Designing a minibinder against N-acyl homoserine lactonase

The target is N-acyl homoserine lactonase from Alphaproteobacteria: MLGTLDKSASRLARGNLTVTALSDGYLDIPAAYFSNVTQTEQDAVSPSTRFGANTWLIETGTRKILVDAGSGEYLKERFPASGTLTWQAPEKTEERAAVTDIVITHMHADHIGGLSLNGSCLFPNAEIHVQAAEWDFWTDEALLTSVPEDKRPLVGLIQALAKPVGNQLRLHRGDTDLGDGITLLSAPGHTPGHQALHLSSGSKEAILLADVVVSDVLQFANPDVRYALDSDPDLAVKTRRALFDRLSADRIPFAATHLYTDRFGCLETRDNGFAFVEI

The starting binder is: PSEALFALLLVLLDLNGDDEELEELMEEFEEVAEENEDSEATQEFYEKAKEIYDEYDDFTEIVVKIFAPMMDFFAKEAGVEDPEESSYAFIV

Here is the predicted structure of the unmutated complex.
């Protein structure tokens, strides 16, 4: 019961915290995006592999904390099954207003697309938590002219989505205690200021990994698999291995954005890699 | 046409629900298309943008839907043959 509230969502209790998965659909990612793979691994994801698009709502009794905001329908042409989180819908006005905090794990378009619309933040009462390293990287005007031309529209979109945040922005520098058993964990590599969340209440804990891992097919069994959209692939692998070691050693339940499951699980060691075991 | 359309993309993304500004922006898209009749990518962008503008009534829906043909235009201008194989950098 606590792991699933309806057929499209899972829900997990951690002491006084309730964590509910909110799906933005899924994305079929080309096999070409993965490197440092064996032929067997390449075959397993060819021609494409399916990524989940999970976000989360954390409820503490007094706070409603949204972890990422989905793609805001901007990616539907390329990924037709994405964009099912429709925060902009008029019937969600009260629900948006009830969000007290938003944690942005990183500023890729599929994580901030639902943050703003028409020059306004969609969540008027939220404090919006971002790592300074992430914010500074994406809002640098020089980025628009330094990226390849085919990527300029996405940088433009990211900057337009970020601009209305205004005085709701809360910048953090590294690991940060948000209170109520919620800690931001610096987890760079996928992007410069990527962050995960550690949740703790009493003896219960969990981690939301975000994009520390992106492929459940490849990256548990082989954490060294590189992903083309990692800004620093070597650092992303290093961060992944460190967190996987912690998760397995301490038997910490976790979930992540792009697993093709919205359930929490634990990590078990297997030879030179790991296996994800749902709970 | 790339510089002109990128500047107009930034205007599109900065619109504040103003239907008159959206109409003016569509006129600017048309002007870019008229000035670049030999650019197949520009013509394809304008045709799709106009179809969206004519088909939908909701401001927000139009703005979000036009973003996709804009992405396609820039992928073509960068020499990307298949957008699905192109890294849509900064998505995932």
């Amino acid at each position: 019961m606590l792991g699933t509230l309806d057929k499209s969502a899972s829900r997990l209790a951690r002491g006084n915290l309730t964590v509910t998965a909110l799906s933005d659909g899924y994305l079929d990612i080309p096999a070409a995006y993965f490197s440092n793979v064996t032929q067997t691994e390449q075959d397993a994801v060819s021609p494409s592999t399916r990524f989940g698009a999970n976000t989360w709502l954390i409820e503490t009794g007094t706070r409603k904390i949204l972890v990422d905001a989905g793609s805001g329908e901007y990616l539907k042409e390329r990924f037709p099954a994405s964009g099912t989180l429709t925060w902009q819908a008029p019937e969600k006005t009260e629900e948006r207003a009830a969000v007290t905090d938003i944690v942005i794990t990183h500023m890729h378009a599929d994580h901030i697309g639902g943050l703003s619309l028409n020059g306004s933040c969609l969540f008027p009462n939220a404090e919006i938590h971002v790592q300074a390293a992430e914010w500074d990287f994406w809002t640098d005007e020089a980025l628009l002219t330094s990226v390849p031309e085919d990527k300029r529209p996405l940088v433009g979109l990211i900057q337009a989505l970020a601009k209305p945040v205004g005085n709701q922005l809360r910048l953090h520098r590294g690991d940060t205690d948000l209170g109520d058993g919620i800690t931001l964990l610096s987890a760079p590599g996928h992007t410069p200021g990527h962050q995960a969340l550690h949740l703790s209440s009493g003896s219960k804990e969990a981690i939301l990994l975000a994009d520390v891992v992106v492929s459940d097919v490849l990256q548990f069994a082989n954490p060294d698999v590189r992903y083309a959209l990692d800004s620093d692939p070597d650092l992303a692998v290093k961060t992944r291995r460190a967190l996987f070691d912690r998760l397995s050693a301490d038997r910490i339940p976790f979930a992540a954005t792009h697993l093709y499951t919205d359930r929490f699980g634990c990590l078990e060691t297997r030879d030179n890699g790991f296996a994800f075991v749902e709970i | 046409p790339s510089e002109a359309l990128f500047a107009l993309l930034l205007v599109l993304l900065d619109l504040n629900g103003d239907d008159e500004e959206l109409e003016e922006l569509m006129e600017e898209f048309e002007e870019v298309a008229e000035e670049n009749e030999d650019s197949e990518a520009t013509q394809e962008f304008y045709e799709k943008a106009k179809e969206i503008y004519d088909e939908y009534d909701d401001f927000t829906e139009i703005v979000v839907k036009i973003f996709a043909p804009m992405m396609d235009f820039f992928a073509k201008e960068a020499g990307v043959e298949d957008p699905e194989e192109s890294s849509y950098a900064f998505i995932v």

All structures and effects on binding here are computer predictions, not measurements.

Q: Binder lysine 76, in helix 4, has no steady target contact. Does changing it to isoleucine make the starting design bind more tightly?

A: Yes, predicted binding is much tighter, and this becomes the running best. Ile76 also lacks steady contact, so the effect is probably indirect: binder Leu13 now reaches target Tyr74 and Gly156, and binder Lys65 pairs with target Glu77.

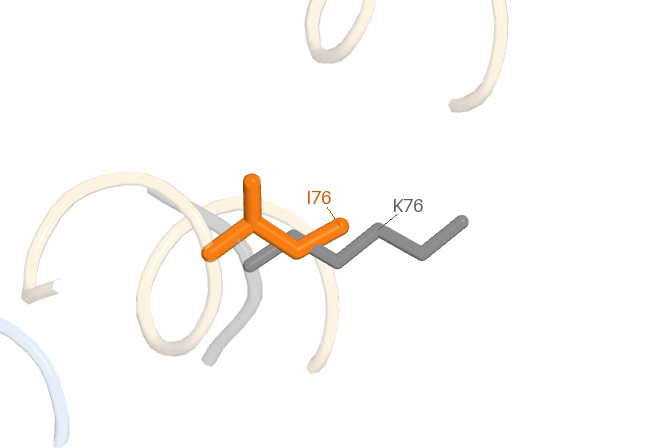
Lysine 76 to isoleucine, old side chain gray and new orange, with no target residue (blue in other close-ups) near enough to draw. In every panel, a dashed line is a polar contact in that particular model; the text goes by what most predictions agree on, which may be fewer bonds.

Q: Binder Met70 grazes target Pro153, while binder Ile91 rests against target Leu75, Phe79, Asp110 and Leu154. Could methionine 70 to leucine plus isoleucine 91 to valine cost some grip?

A: Yes, the predicted grip loosens greatly. Leu70 has no steady contact, and Val91 loses target Leu154 while gaining a backbone hydrogen bond to Asp110. Neither change can be blamed alone.

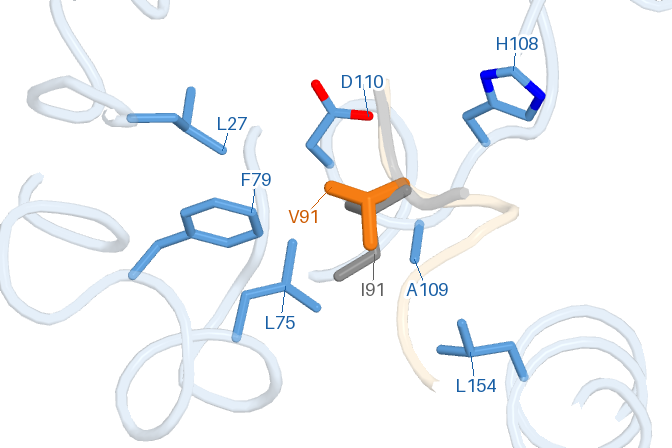
Isoleucine 91 to valine, with target Leu75, Phe79, Asp110 and Leu154.

Q: Binder Val64 touches target Glu73 and Tyr74, and binder Phe90 touches target Lys151 and Leu154. Is valine 64 to lysine plus phenylalanine 90 to tryptophan better, worse or the same as the running best?

A: About the same in predicted binding, so neither is kept. Lys64 retains target Tyr74 and hydrogen-bonds to Gly72's backbone, while Trp90 shifts to target Leu75, Arg78 and Phe79. Gains and losses may cancel.

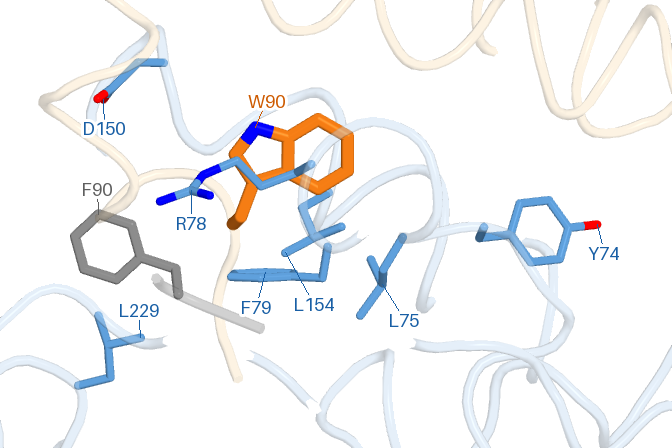
Phenylalanine 90 to tryptophan, with target Leu75, Arg78 and Phe79.

Q: Binder Glu3 forms a salt bridge with target Arg152, and binder Tyr88 lies against target Arg78 and Phe79. Is glutamate 3 to lysine plus tyrosine 88 to phenylalanine beneficial?

A: No, it is predicted to be inconsequential and is dropped. The bridge disappears, but Phe88 meets target Ile29, Pro30, Tyr33 and Phe79, nonpolar packing that may compensate.

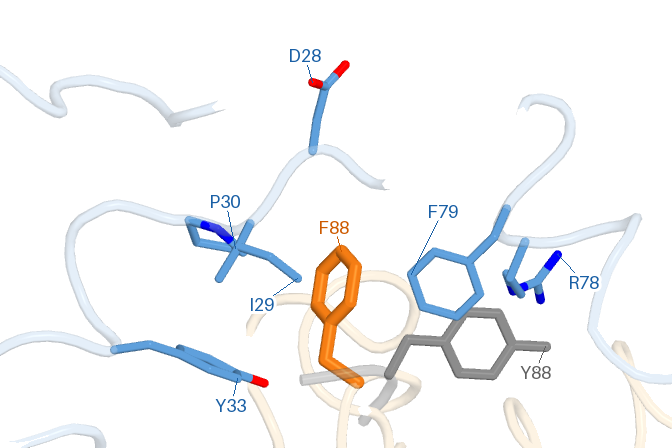
Tyrosine 88 to phenylalanine, with target Ile29, Pro30, Tyr33 and Phe79.

Q: Binder Glu84, in helix 5, leans on target Arg78. Is glutamate 84 to aspartate a gain, a loss or neutral?

A: A large predicted loss. A backbone hydrogen bond replaces the packing against target Arg78, perhaps because aspartate is too short to lie along it.

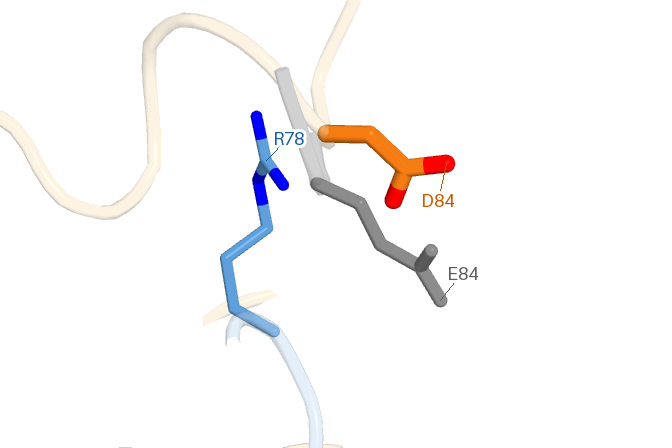
Glutamate 84 to aspartate, with target Arg78.

Q: Binder Tyr88, in helix 5, contacts target Arg78 and Phe79. Does tyrosine 88 to glutamate tighten binding?

A: No, predicted binding is far weaker. Glu88 makes a backbone hydrogen bond with target Lys151 but sits near Asp150. Losing the ring and bringing like charges together probably both hurt.

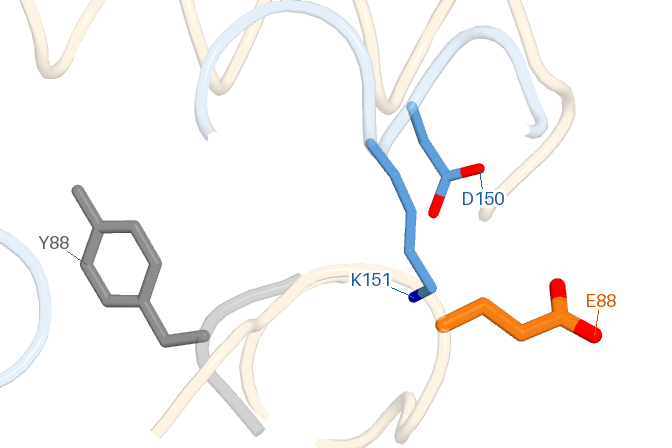
Tyrosine 88 to glutamate, the old binder overlaid on the new pose, with target Asp150 and Lys151.

Q: Binder Glu84 touches target Arg78, and binder Ile91 touches target Leu75, Phe79, Asp110 and Leu154. Could glutamate 84 to glutamine plus isoleucine 91 to valine cost some grip?

A: No, the predicted grip tightens, and both changes join the running best. Val91 keeps those partners, while Gln84 packs against target Arg78 and hydrogen-bonds to its backbone. Glutamine keeps glutamate's length and adds a hydrogen-bond donor, which may help, though neither change is tested alone.

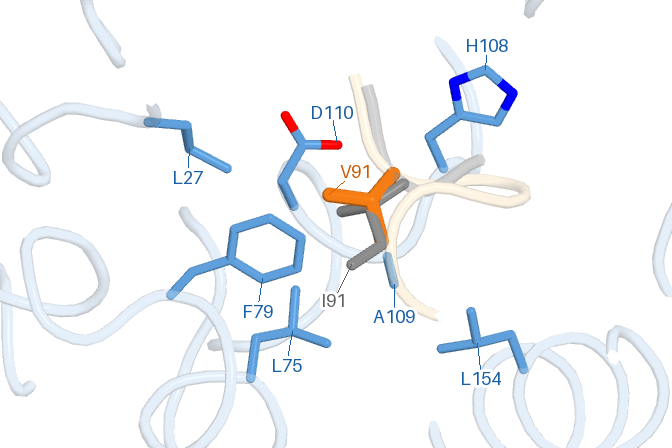
Isoleucine 91 to valine, with target Leu75, Phe79, Asp110 and Leu154.

Q: Binder Ala68, in helix 4, touches target Glu77 and makes a backbone hydrogen bond with Arg78. Is alanine 68 to aspartate better, worse or the same?

A: Much worse, by prediction. Asp68 gains a salt bridge to target Arg78 but presses against target Glu77, where repulsion probably outweighs the gain.

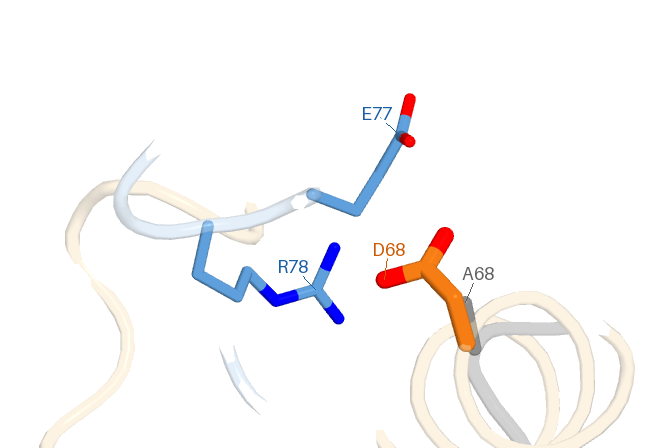
Alanine 68 to aspartate, with target Glu77 and Arg78.

Q: Binder Leu9, in helix 1, touches target Pro153, and binder Gln84 holds target Arg78. Is leucine 9 to phenylalanine plus glutamine 84 to glutamate beneficial?

A: No, it is predicted to be detrimental. Phe9 keeps target Pro153, but Glu84 only brushes target Arg78. This fits a role for glutamine's hydrogen bond, although Phe9 could also matter.

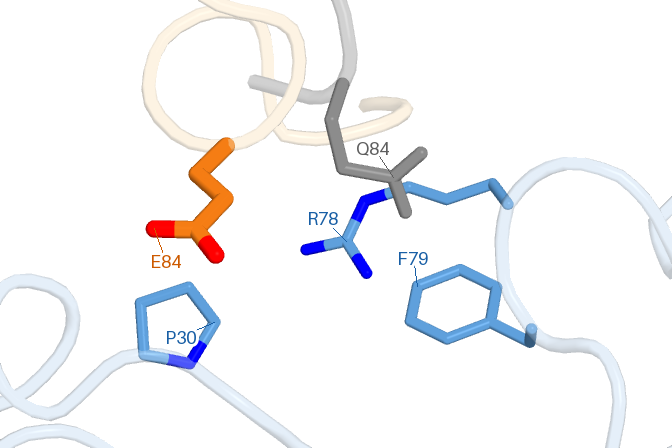
Glutamine 84 to glutamate, with target Pro30, Arg78 and Phe79.

Q: Binder Phe90, in the terminal loop, now nestles among target Trp138, Val147, Lys151 and Val155, its backbone hydrogen-bonded to Ala109. Is phenylalanine 90 to valine a gain, a loss or neutral?

A: A predicted loss. Val90 touches only target Leu154, and is probably too small to fill the ring's pocket.

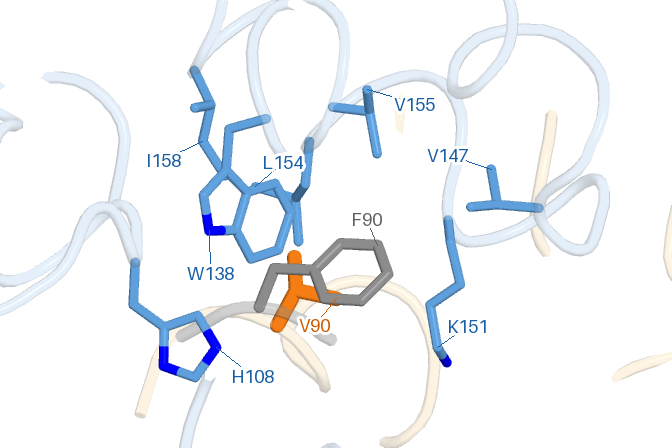
Phenylalanine 90 to valine, with target Trp138, Val147, Leu154 and Val155.

Q: Binder Asp14, in helix 1, forms a salt bridge with target Lys163. Does aspartate 14 to serine tighten binding?

A: No, predicted binding is essentially unchanged, and aspartate stays. Ser14 has no steady contact, suggesting the bridge contributes little.

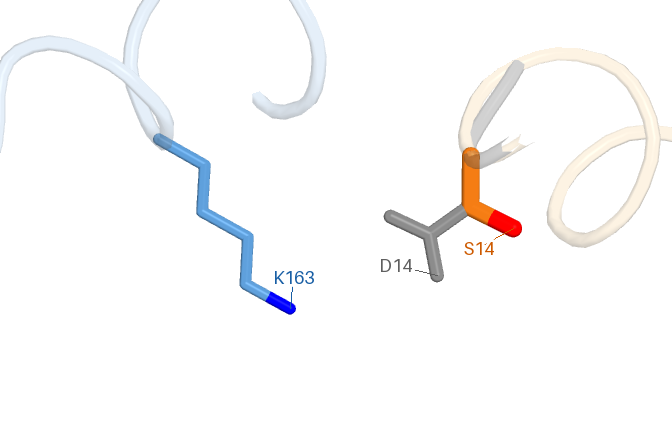
Aspartate 14 to serine, with target Lys163.

Q: Binder Phe67, in helix 4, sits among target Tyr74, Pro153, Leu154 and Leu157. Could phenylalanine 67 to isoleucine cost some grip?

A: Yes, the modelled grip loosens sharply. Ile67 retains only target Tyr74. Spanning this hydrophobic patch seems to need the ring's reach.

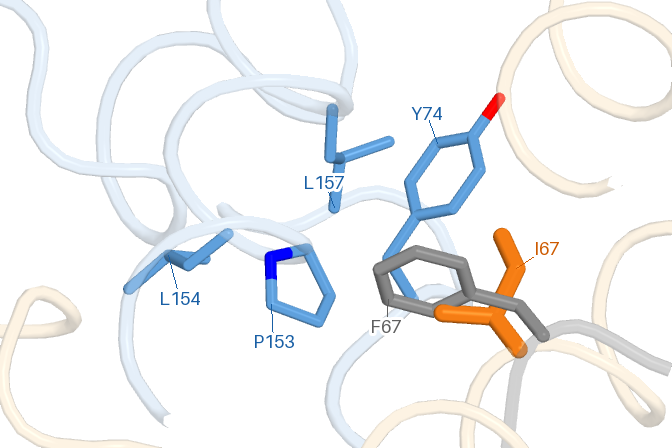
Phenylalanine 67 to isoleucine, with target Tyr74, Pro153, Leu154 and Leu157.

Q: Binder Phe6 touches target Leu144 and Arg152. The binder's last residue, Val92, contacts target Leu27, Ile29, Phe51, Tyr227 and His258. Is phenylalanine 6 to valine plus valine 92 to glutamine better, worse or the same?

A: Far worse in predicted binding. Val6 hardly reaches target Leu144, and Gln92 gains hydrogen bonds but leaves target Leu27, Ile29 and Phe51. Lost hydrophobic packing at either position could be responsible.

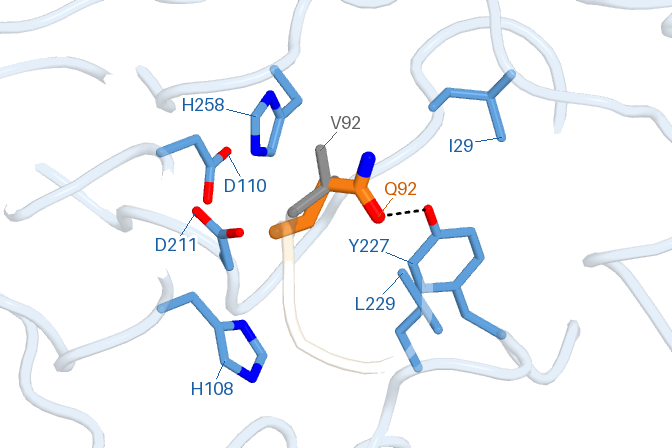
Valine 92 to glutamine, with target Ile29, His108, Tyr227 and His258.

Q: Binder Leu13 touches target Tyr74, Gly156, Leu157 and Ala160, and binder Gln84 holds target Arg78. Is leucine 13 to proline plus glutamine 84 to lysine beneficial?

A: No, it is predicted to be highly detrimental. Pro13 keeps only target Ala160, and Lys84 switches to a salt bridge with target Glu77. Proline may distort helix 1, but the effects cannot be separated.

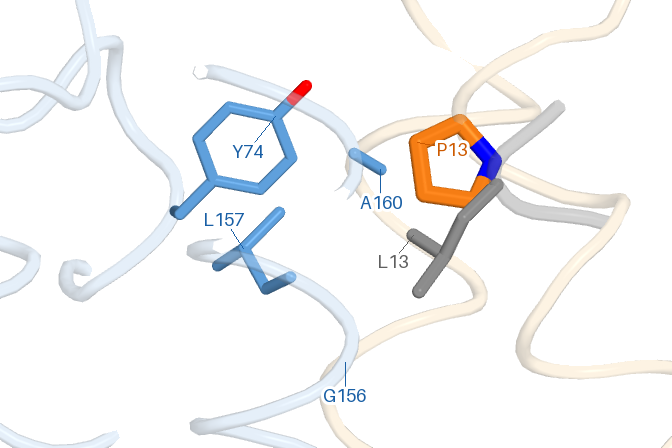
Leucine 13 to proline, with target Tyr74, Gly156, Leu157 and Ala160.

Q: Binder Phe74, in helix 4, lies against target Glu149 and Pro153. Is phenylalanine 74 to isoleucine a gain, a loss or neutral?

A: A predicted loss. Ile74 keeps both partners, so its own contacts do not explain the result. Elsewhere, binder Gln84 loses its hydrogen bond to target Arg78.

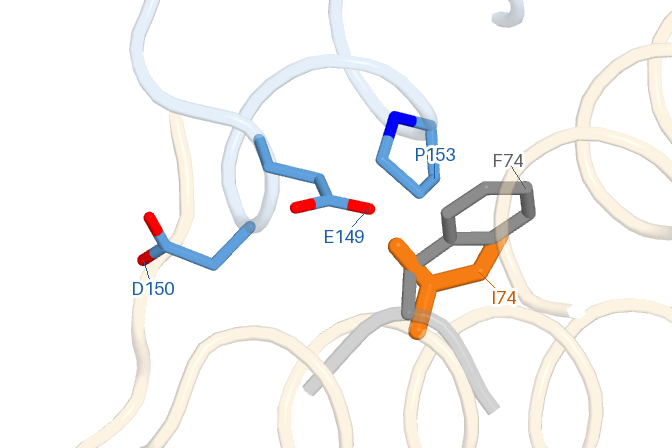
Phenylalanine 74 to isoleucine, with target Glu149, Asp150 and Pro153.

Q: Binder Val92 tucks among target Leu27, Ile29, Phe51, Tyr227 and His258. Does valine 92 to tyrosine tighten binding?

A: No, predicted binding is much weaker. Of those partners Tyr92 keeps only Leu27, moving onto target Leu75, Phe79, Asp110 and Leu229. The ring is probably too bulky for valine's pocket.

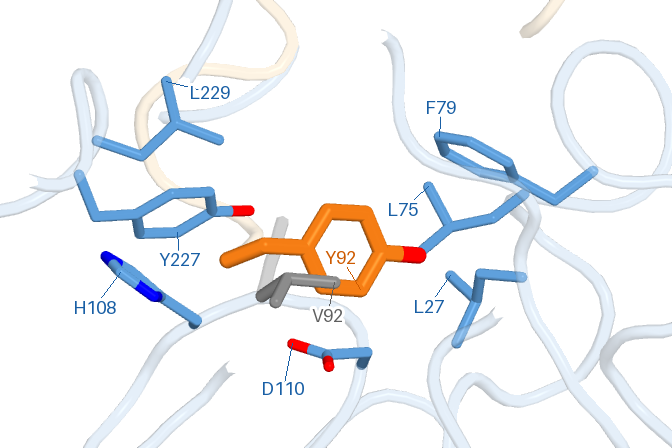
Valine 92 to tyrosine, with target Leu27, Leu75, Phe79 and Leu229.

The best design overall carries lysine 76 to isoleucine, glutamate 84 to glutamine and isoleucine 91 to valine, and is predicted to bind far better than the start: PSEALFALLLVLLDLNGDDEELEELMEEFEEVAEENEDSEATQEFYEKAKEIYDEYDDFTEIVVKIFAPMMDFFAIEAGVEDPQESSYAFVV

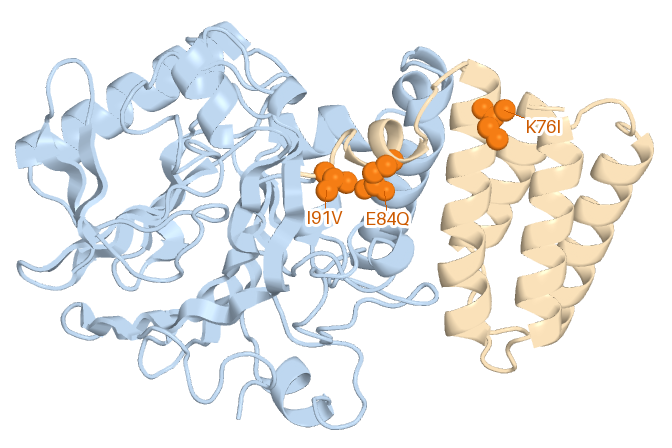
The final complex, target pale blue and binder pale orange, with side chains that differ from the start as orange spheres.

The predictions favor a largely hydrophobic interface carried by the binder's helices 1, 4 and 5 and its terminal loop. They prefer aromatic rings at binder positions 67 and 74, against target Pro153, at 88, beside target Phe79, and at 90, against target Trp138. A compact nonpolar residue suits position 92. Binder Phe6 and Leu13 look worth keeping, though each is changed only alongside another residue. Isoleucine is favored over lysine at 76 despite lacking steady contact, as is glutamine at 84 together with valine at 91.

The salt bridge from binder Asp14 appears dispensable, and perhaps that from Glu3 too. In the binder, the predictions argue against acidic side chains at 68 and 88, which land near target acids, aspartate at 84, smaller replacements for the interface phenylalanines, and a bulky ring at 92.